Engineer: The target is a DUF1223 domain-containing protein from Gammaproteobacteria.

Target sequence: MKNLKSLLITSLFFCSSTLMAKTIVSPAHQVNLVEVYSSQGCSSCPPAEKWLEQFKSHQQLFKKFIPINFHVDYWDHIGWKDPYAQRQFTQRQQRYSHLNYIHNIATPGFVVNGKGWNGWFRGKSLPIDNQKKVGKLSANIDDGLIKVQFAPESETAIKMQVHVAILGFDQITQVTRGENRGRDLSHDFVVLGYKREKLGREEGQLSTQMLLPTTNGHISEKQAIVVWVAEQDNPQPIQVVGDWL

Starting minibinder: VRAVLEKILQQDNDDDVIEAFEEFQKEQLKRFERKLRDETGGDEELMEERRHKFYREQHYMQAEFMRLFKERQ

Computed backbone of the complex, before any changes:
Amino acid sequence: MKNLKSLLITSLFFCSSTLMAKTIVSPAHQVNLVEVYSSQGCSSCPPAEKWLEQFKSHQQLFKKFIPINFHVDYWDHIGWKDPYAQRQFTQRQQRYSHLNYIHNIATPGFVVNGKGWNGWFRGKSLPIDNQKKVGKLSANIDDGLIKVQFAPESETAIKMQVHVAILGFDQITQVTRGENRGRDLSHDFVVLGYKREKLGREEGQLSTQMLLPTTNGHISEKQAIVVWVAEQDNPQPIQVVGDWL
Amino acid sequence: VRAVLEKILQQDNDDDVIEAFEEFQKEQLKRFERKLRDETGGDEELMEERRHKFYREQHYMQAEFMRLFKERQ
């Protein structure tokens, strides 16, 4: 009986689910990256988190738009440390402000295609229509390695970066301190892990490869990957691709 | 800050109210950043701590504005 568990583990390890490559390809038209800046310490953020929940079943998810939920760290010192908060997500929001693409830094904060968006506060629908042709972005994910290629619509010499995020869903936290004390907070599209890398240029082809981001100890049964390209030192997305993992 | 919010909210057109509030936020951020280095003596850690506090204050002001804006309906 002791060897049966070892044999079953070996058989499950050889199941092909971990060996299957996955390729995702964007359209040539720009997909809308919808950035939400949030925190478990922010008392006004739960309604924005609830608003995000609806997009899990949206027919145009990953086709015309992709939400991404960045948790910022500037609430962490006032009674509740947000386990999803990362300094780099605060720095991303700060970079938008320094470049004058947003005019305030607050939570909940909304950025659509690299520009501040006040439509949530005005009760407007999320903009999903986009006719801007920017080129195709593709990613091949195989055994923890991601290979990214971008075919821009027009020839360019601009230096570019690729950004990769792993998103979690149905993340529930019982908050016991701070402004949301006593609430069960849920999160969708929340960034579990993030990396960026320079896009290489060889014979006019823009590509790179890297290891997938870790999820930083977060457990999420449902995950997605989001890949976008931007100019170096500019957070504004040029093209975005993503899918369920 | 409440007196400024009340003045903004006296305007009749909802879009004008929101725009005036956004311009007020923009001006507060510009004023804050302009003075930050001098007021902290260029201490980067203290500057960032002051920024975090300012962002939280912007959140509270925004939450109060939205509450008052909805109440006038």

Analyst: All structures and binding effects here are computed, not measured.

Engineer: The first trial is Glu48Arg, in the binder's helix 3. What happens?

Analyst: It is predicted to bind far worse, so the starting design stays. Glu48 rests against the target's Arg87 and hydrogen-bonds to its Gln94. The variant cannot be placed reliably, so its contacts are unknown, but it may lose that bond and bring like charges together near Arg87.

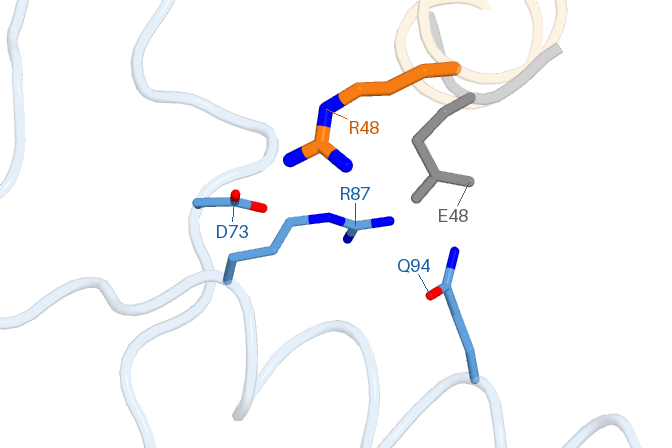
Glu48Arg laid onto the earlier design's pose, with the old side chain gray, the new one orange, and target Asp73, Arg87 and Gln94 blue. Dashes in these pictures mark polar contacts in a single prediction; the description keeps to bonds found in a majority of the models.

Engineer: What about Ile18Phe + Ala63Glu, in helices 2 and 3?

Analyst: Computed binding goes up sharply, and this becomes the current lead. Phe18 lies against the target's Arg122, as isoleucine did. Ala63 only grazed target Ser44, whereas Glu63 presses against it and hydrogen-bonds to both Ser43 and Ser44. The binder's His52 also gains contact with target Asp73. A carboxylate suits serine hydroxyls, and an aromatic ring can stack on arginine, so either substitution or both could be responsible.

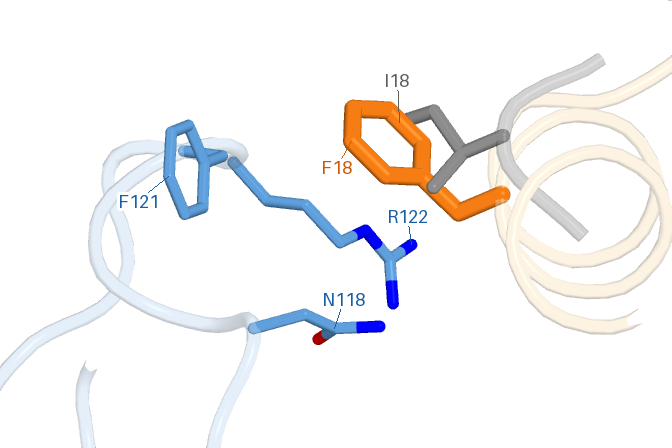
Ile18Phe with target Asn118, Phe121 and Arg122.

Engineer: On that background, how does Arg37Ala + Gln62Met fare?

Analyst: It is predicted to bind about as well, and neither substitution is kept. Position 37, in helix 2, has no lasting contact with the target either way. In helix 3, Met62 leans on target Phe121 as glutamine did. A hydrogen bond appears between the binder's Gln25 and target Asn104, without evident net benefit.

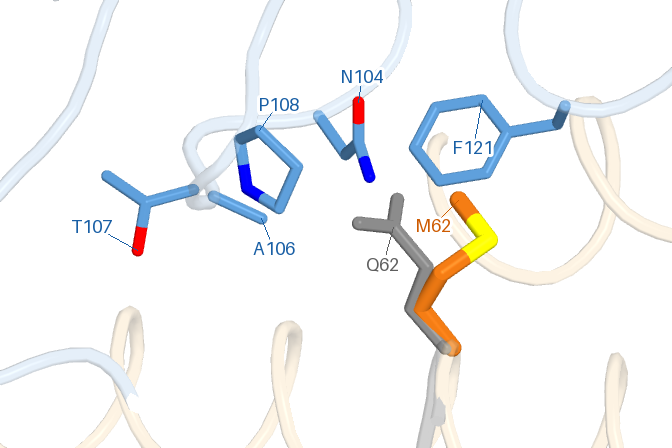
Gln62Met with target Asn104, Pro108 and Phe121.

Engineer: And Glu22His + Glu48Tyr, in helices 2 and 3?

Analyst: That pair is expected to hurt badly and is dropped. His22 still touches target Asn118 but loses glutamate's hydrogen bond to it. Tyr48 trades the bond to target Gln94 for bonds to Asp73 and Arg87, and lies against the latter. The binder's Gln25 also bonds to target Asn104. The new bonds apparently fail to replace the old, though the blame cannot be divided between the two positions.

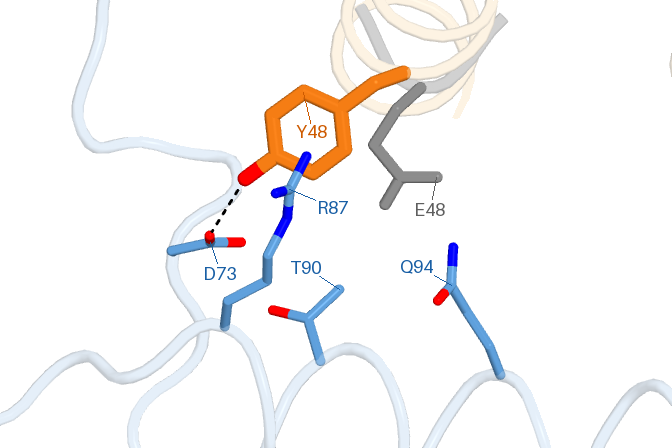
Glu48Tyr with target Asp73, Arg87, Thr90 and Gln94.

Engineer: What does Gln28Ser do in helix 2?

Analyst: It is computed to be favorable, so Ser28 joins Phe18 and Glu63 in the current lead. Neither glutamine nor serine makes a steady contact with the target here, so the contacts do not explain the gain.

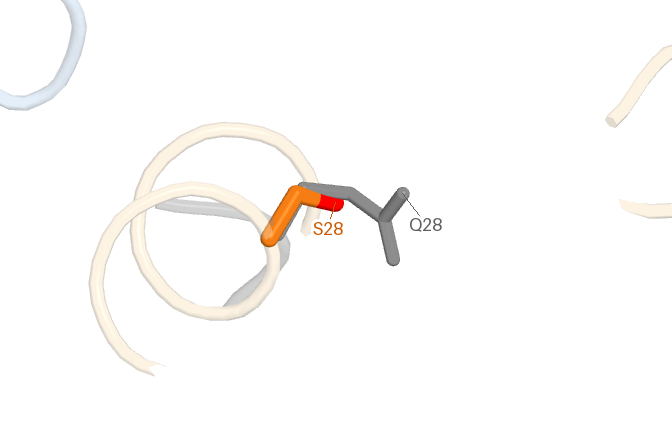
Gln28Ser, with no target residue near enough to draw.

Engineer: How about Tyr55Phe + Met66Trp, both in helix 3?

Analyst: Computed binding goes down steeply, and the current lead stands. Phe55 still nestles against the target's Tyr74, Gln94 and Ile105, but without the hydroxyl it cannot hydrogen-bond to Gln94. The binder's Glu48 loses its bond to that residue too. Trp66 keeps methionine's contact with target Phe121 and reaches Arg122, while the binder's Glu22 meets target His103. Losing both bonds to Gln94 is a plausible cause, but the bulky tryptophan may also contribute.

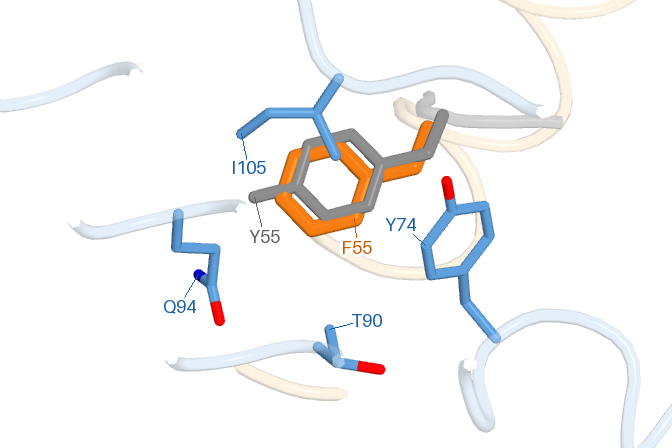
Tyr55Phe with target Tyr74, Thr90, Gln94 and Ile105.

Engineer: What comes of Lys30Arg + Phe54Met, in helices 2 and 3?

Analyst: Predicted binding is essentially unchanged, so the pair is left behind. Neither position engages the target steadily, before or after. Elsewhere, the binder's Phe18 touches target Asn118, its Glu22 touches target His103, and its Gln25 hydrogen-bonds to target Asn104. Extra contacts in a model need not mean a better design.

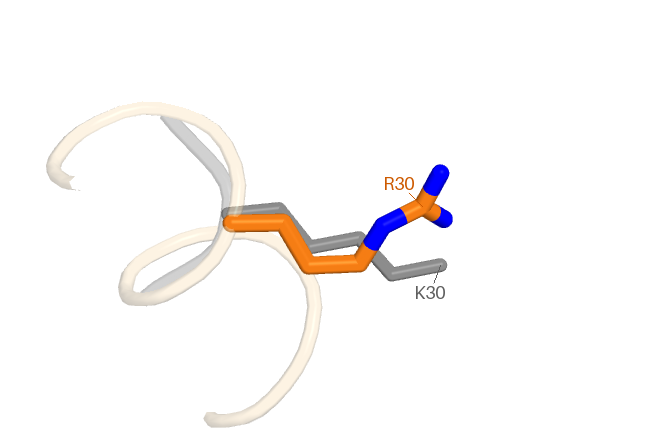
Lys30Arg, with no target residue close enough to show.

Engineer: And Gln62Met by itself?

Analyst: It is computed to be neutral, and glutamine stays. In the current lead, Gln62 touches target Phe121 and hydrogen-bonds to the backbone of Pro108. Methionine keeps only the Phe121 contact, which suggests that the bond is dispensable or that nonpolar packing makes up for it.

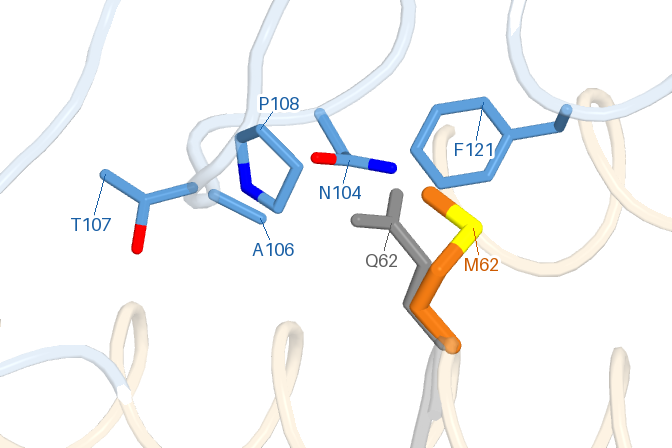
Gln62Met beside target Asn104, Pro108 and Phe121.

Engineer: What is the result for Lys53Ala, in helix 3?

Analyst: Computed binding holds level, and the substitution is not adopted. Neither residue has a persistent partner on the target, so shortening this side chain seems to take nothing from the interface.

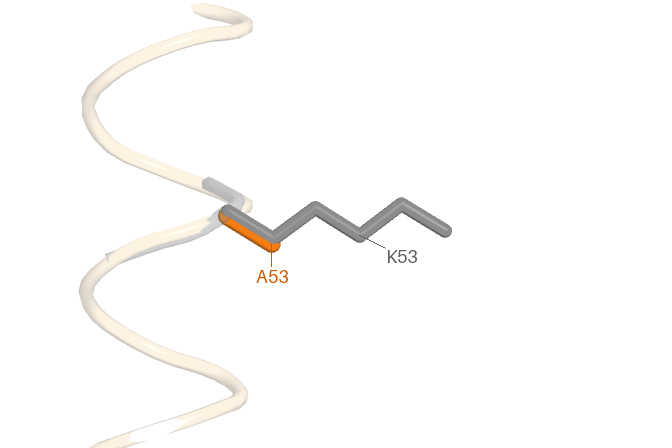
Lys53Ala, with no target residue in drawing range.

Engineer: How does Gln62Met + Phe69Trp do?

Analyst: The pair is expected neither to help nor to hurt, leaving the current lead in place. Met62 again keeps target Phe121 and gives up the Pro108 bond. Farther along helix 3, Trp69 just brushes Phe121, where Phe69 had no steady contact. The binder's Glu22 and Gln25 gain hydrogen bonds to target His103 and Asn104, respectively, with no apparent net effect.

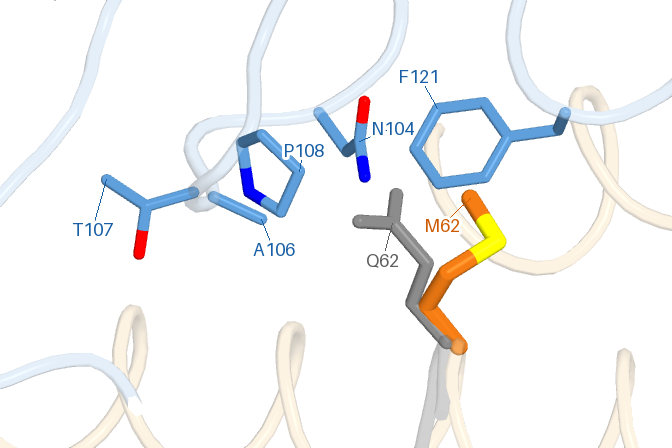
Gln62Met among target Asn104, Ala106, Thr107, Pro108 and Phe121.

Engineer: What about Arg67Lys, also in helix 3?

Analyst: It is predicted to bind much the same, so arginine remains. The swap preserves the positive charge, and neither side chain settles against the target.

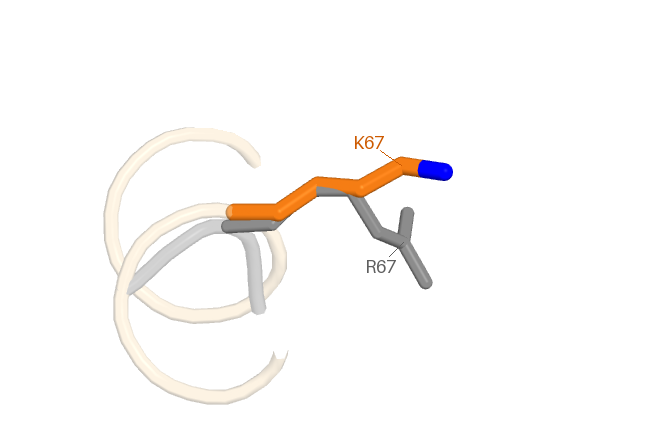
Arg67Lys, with no target residue near enough to appear.

Engineer: What happens with Arg51Thr + Tyr55Gln, a helical turn apart?

Analyst: This trial is computed to be unfavorable and is not carried forward. Thr51 sits against target Gln94, which Arg51 hardly reached. Gln55 keeps tyrosine's contacts with target Tyr74 and Ile105 and its hydrogen bond to Gln94, adding bonds to Gln93 and the Ile105 backbone, but it no longer packs against Gln94.

The binder's Leu29, Phe54 and Gln62 gain contacts, while its Glu48 loses the Gln94 bond and its His52 and Arg56 part from target Asp73 and Ile78, respectively. The tyrosine ring may help seat this stretch of helix in a way that flexible glutamine cannot, although Thr51 could share the blame.

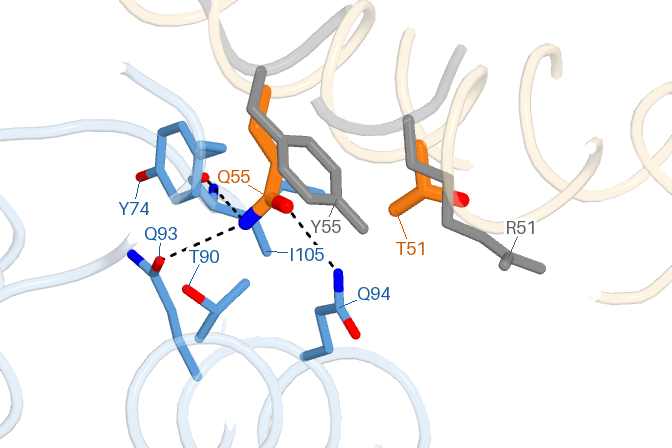
Arg51Thr + Tyr55Gln with target Tyr74, Gln93, Gln94 and Ile105.

Engineer: And Arg72Lys, near the binder's C-terminus?

Analyst: There is no real change in computed binding, and the current lead is retained. Neither residue holds a contact with the target from this end of helix 3.

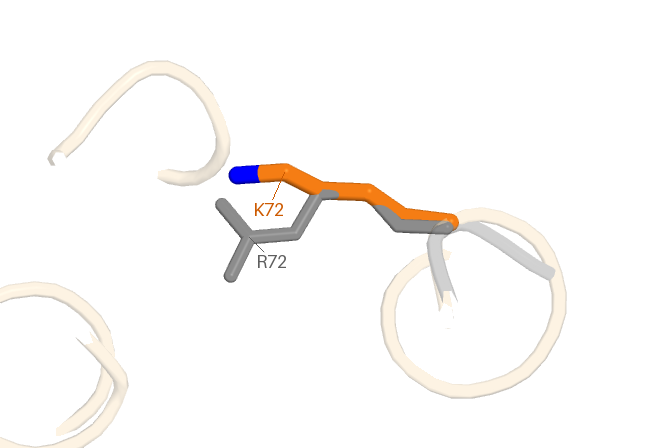
Arg72Lys, with no target residue close enough to draw.

Engineer: What does Phe18Trp do in helix 2?

Analyst: It is expected to make little difference, so phenylalanine stays. Trp18 keeps the contact with target Arg122 and extends to Phe121. The site seems to have room for the larger ring without rewarding it.

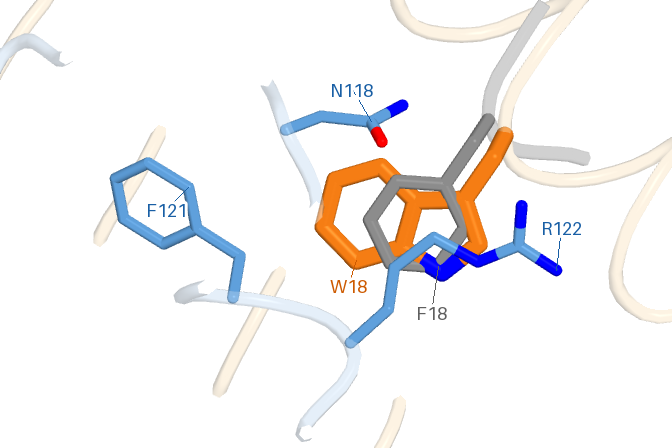
Phe18Trp with target Asn118, Phe121 and Arg122.

Engineer: How does Arg56Glu + Glu63Asp fare in helix 3?

Analyst: It is predicted to bind much worse and is set aside. Arg56 lies along the target's Tyr74, Trp75 and Ile78 and hydrogen-bonds to the Tyr74 backbone. Glu56 keeps only Trp75 and adds a bond to target His77. Asp63 bonds to target Ser44 but loses Ser43. Meanwhile, the binder's His59 shifts from target Ser44 to Cys42, and its Gln62 bonds to target Asn104. Both replacements are shorter and one reverses a charge, so lost reach or altered electrostatics could explain the drop, with neither substitution tested alone.

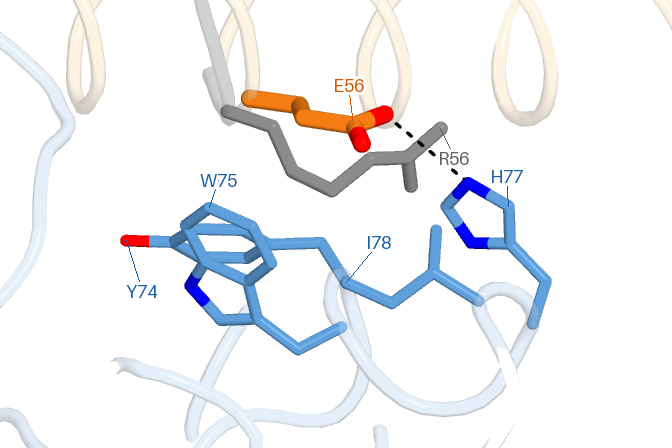
Arg56Glu with target Tyr74, Trp75, His77 and Ile78.

Engineer: Which design is best overall?

Analyst: The one carrying Ile18Phe + Gln28Ser + Ala63Glu. It is predicted to bind far better than the start, with a confidently modelled interface.

Final sequence: VRAVLEKILQQDNDDDVFEAFEEFQKESLKRFERKLRDETGGDEELMEERRHKFYREQHYMQEEFMRLFKERQ

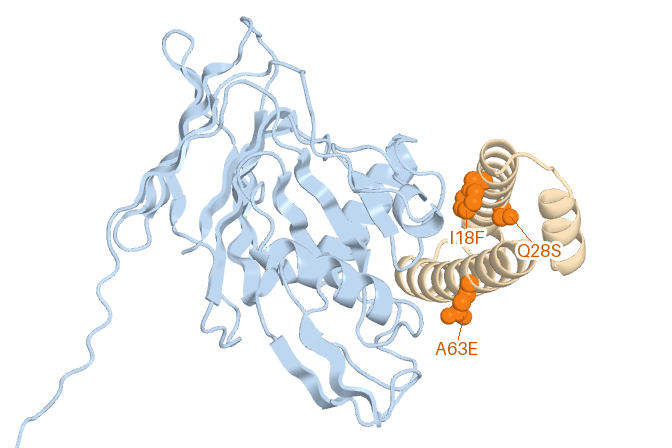
The final complex, with the target pale blue, the binder pale orange, and side chains that differ from the start as orange spheres.

Engineer: So what does this target want from a binder?

Analyst: The predictions favor a helix 3 that combines packing with well-placed hydrogen bonds. That means glutamate at 48 and tyrosine at 55, both bonding to target Gln94, a long arginine at 56 along the target's Tyr74 loop, and glutamate at 63 reaching target Ser43 and Ser44. The binder's His52, His59 and Tyr60 add ring contacts around target Tyr74 and Trp75, though no trial varies them. Target Phe121 is covered by Met66 and by position 62, where glutamine and methionine do about equally well.

In helix 2, the favored designs have an aromatic residue at 18 against target Arg122, which also forms a salt bridge with the binder's Asp15. They keep Glu22 bonded to target Asn118, and Gln25 and Lys26 against target Asn104 and His103. Serine at 28 is favored for reasons the contacts leave open.

The predictions disfavor arginine at 48, and every variant seen to lose the bond from that position to Gln94 fares worse. They also caution against removing Tyr55's ring or hydroxyl, making 56 acidic, shortening 63, or placing histidine at 22, threonine at 51 or tryptophan at 66, though all of that evidence comes from paired substitutions. Most changes away from the interface are neutral, and preserving the central contacts appears to matter more than adding new ones around them.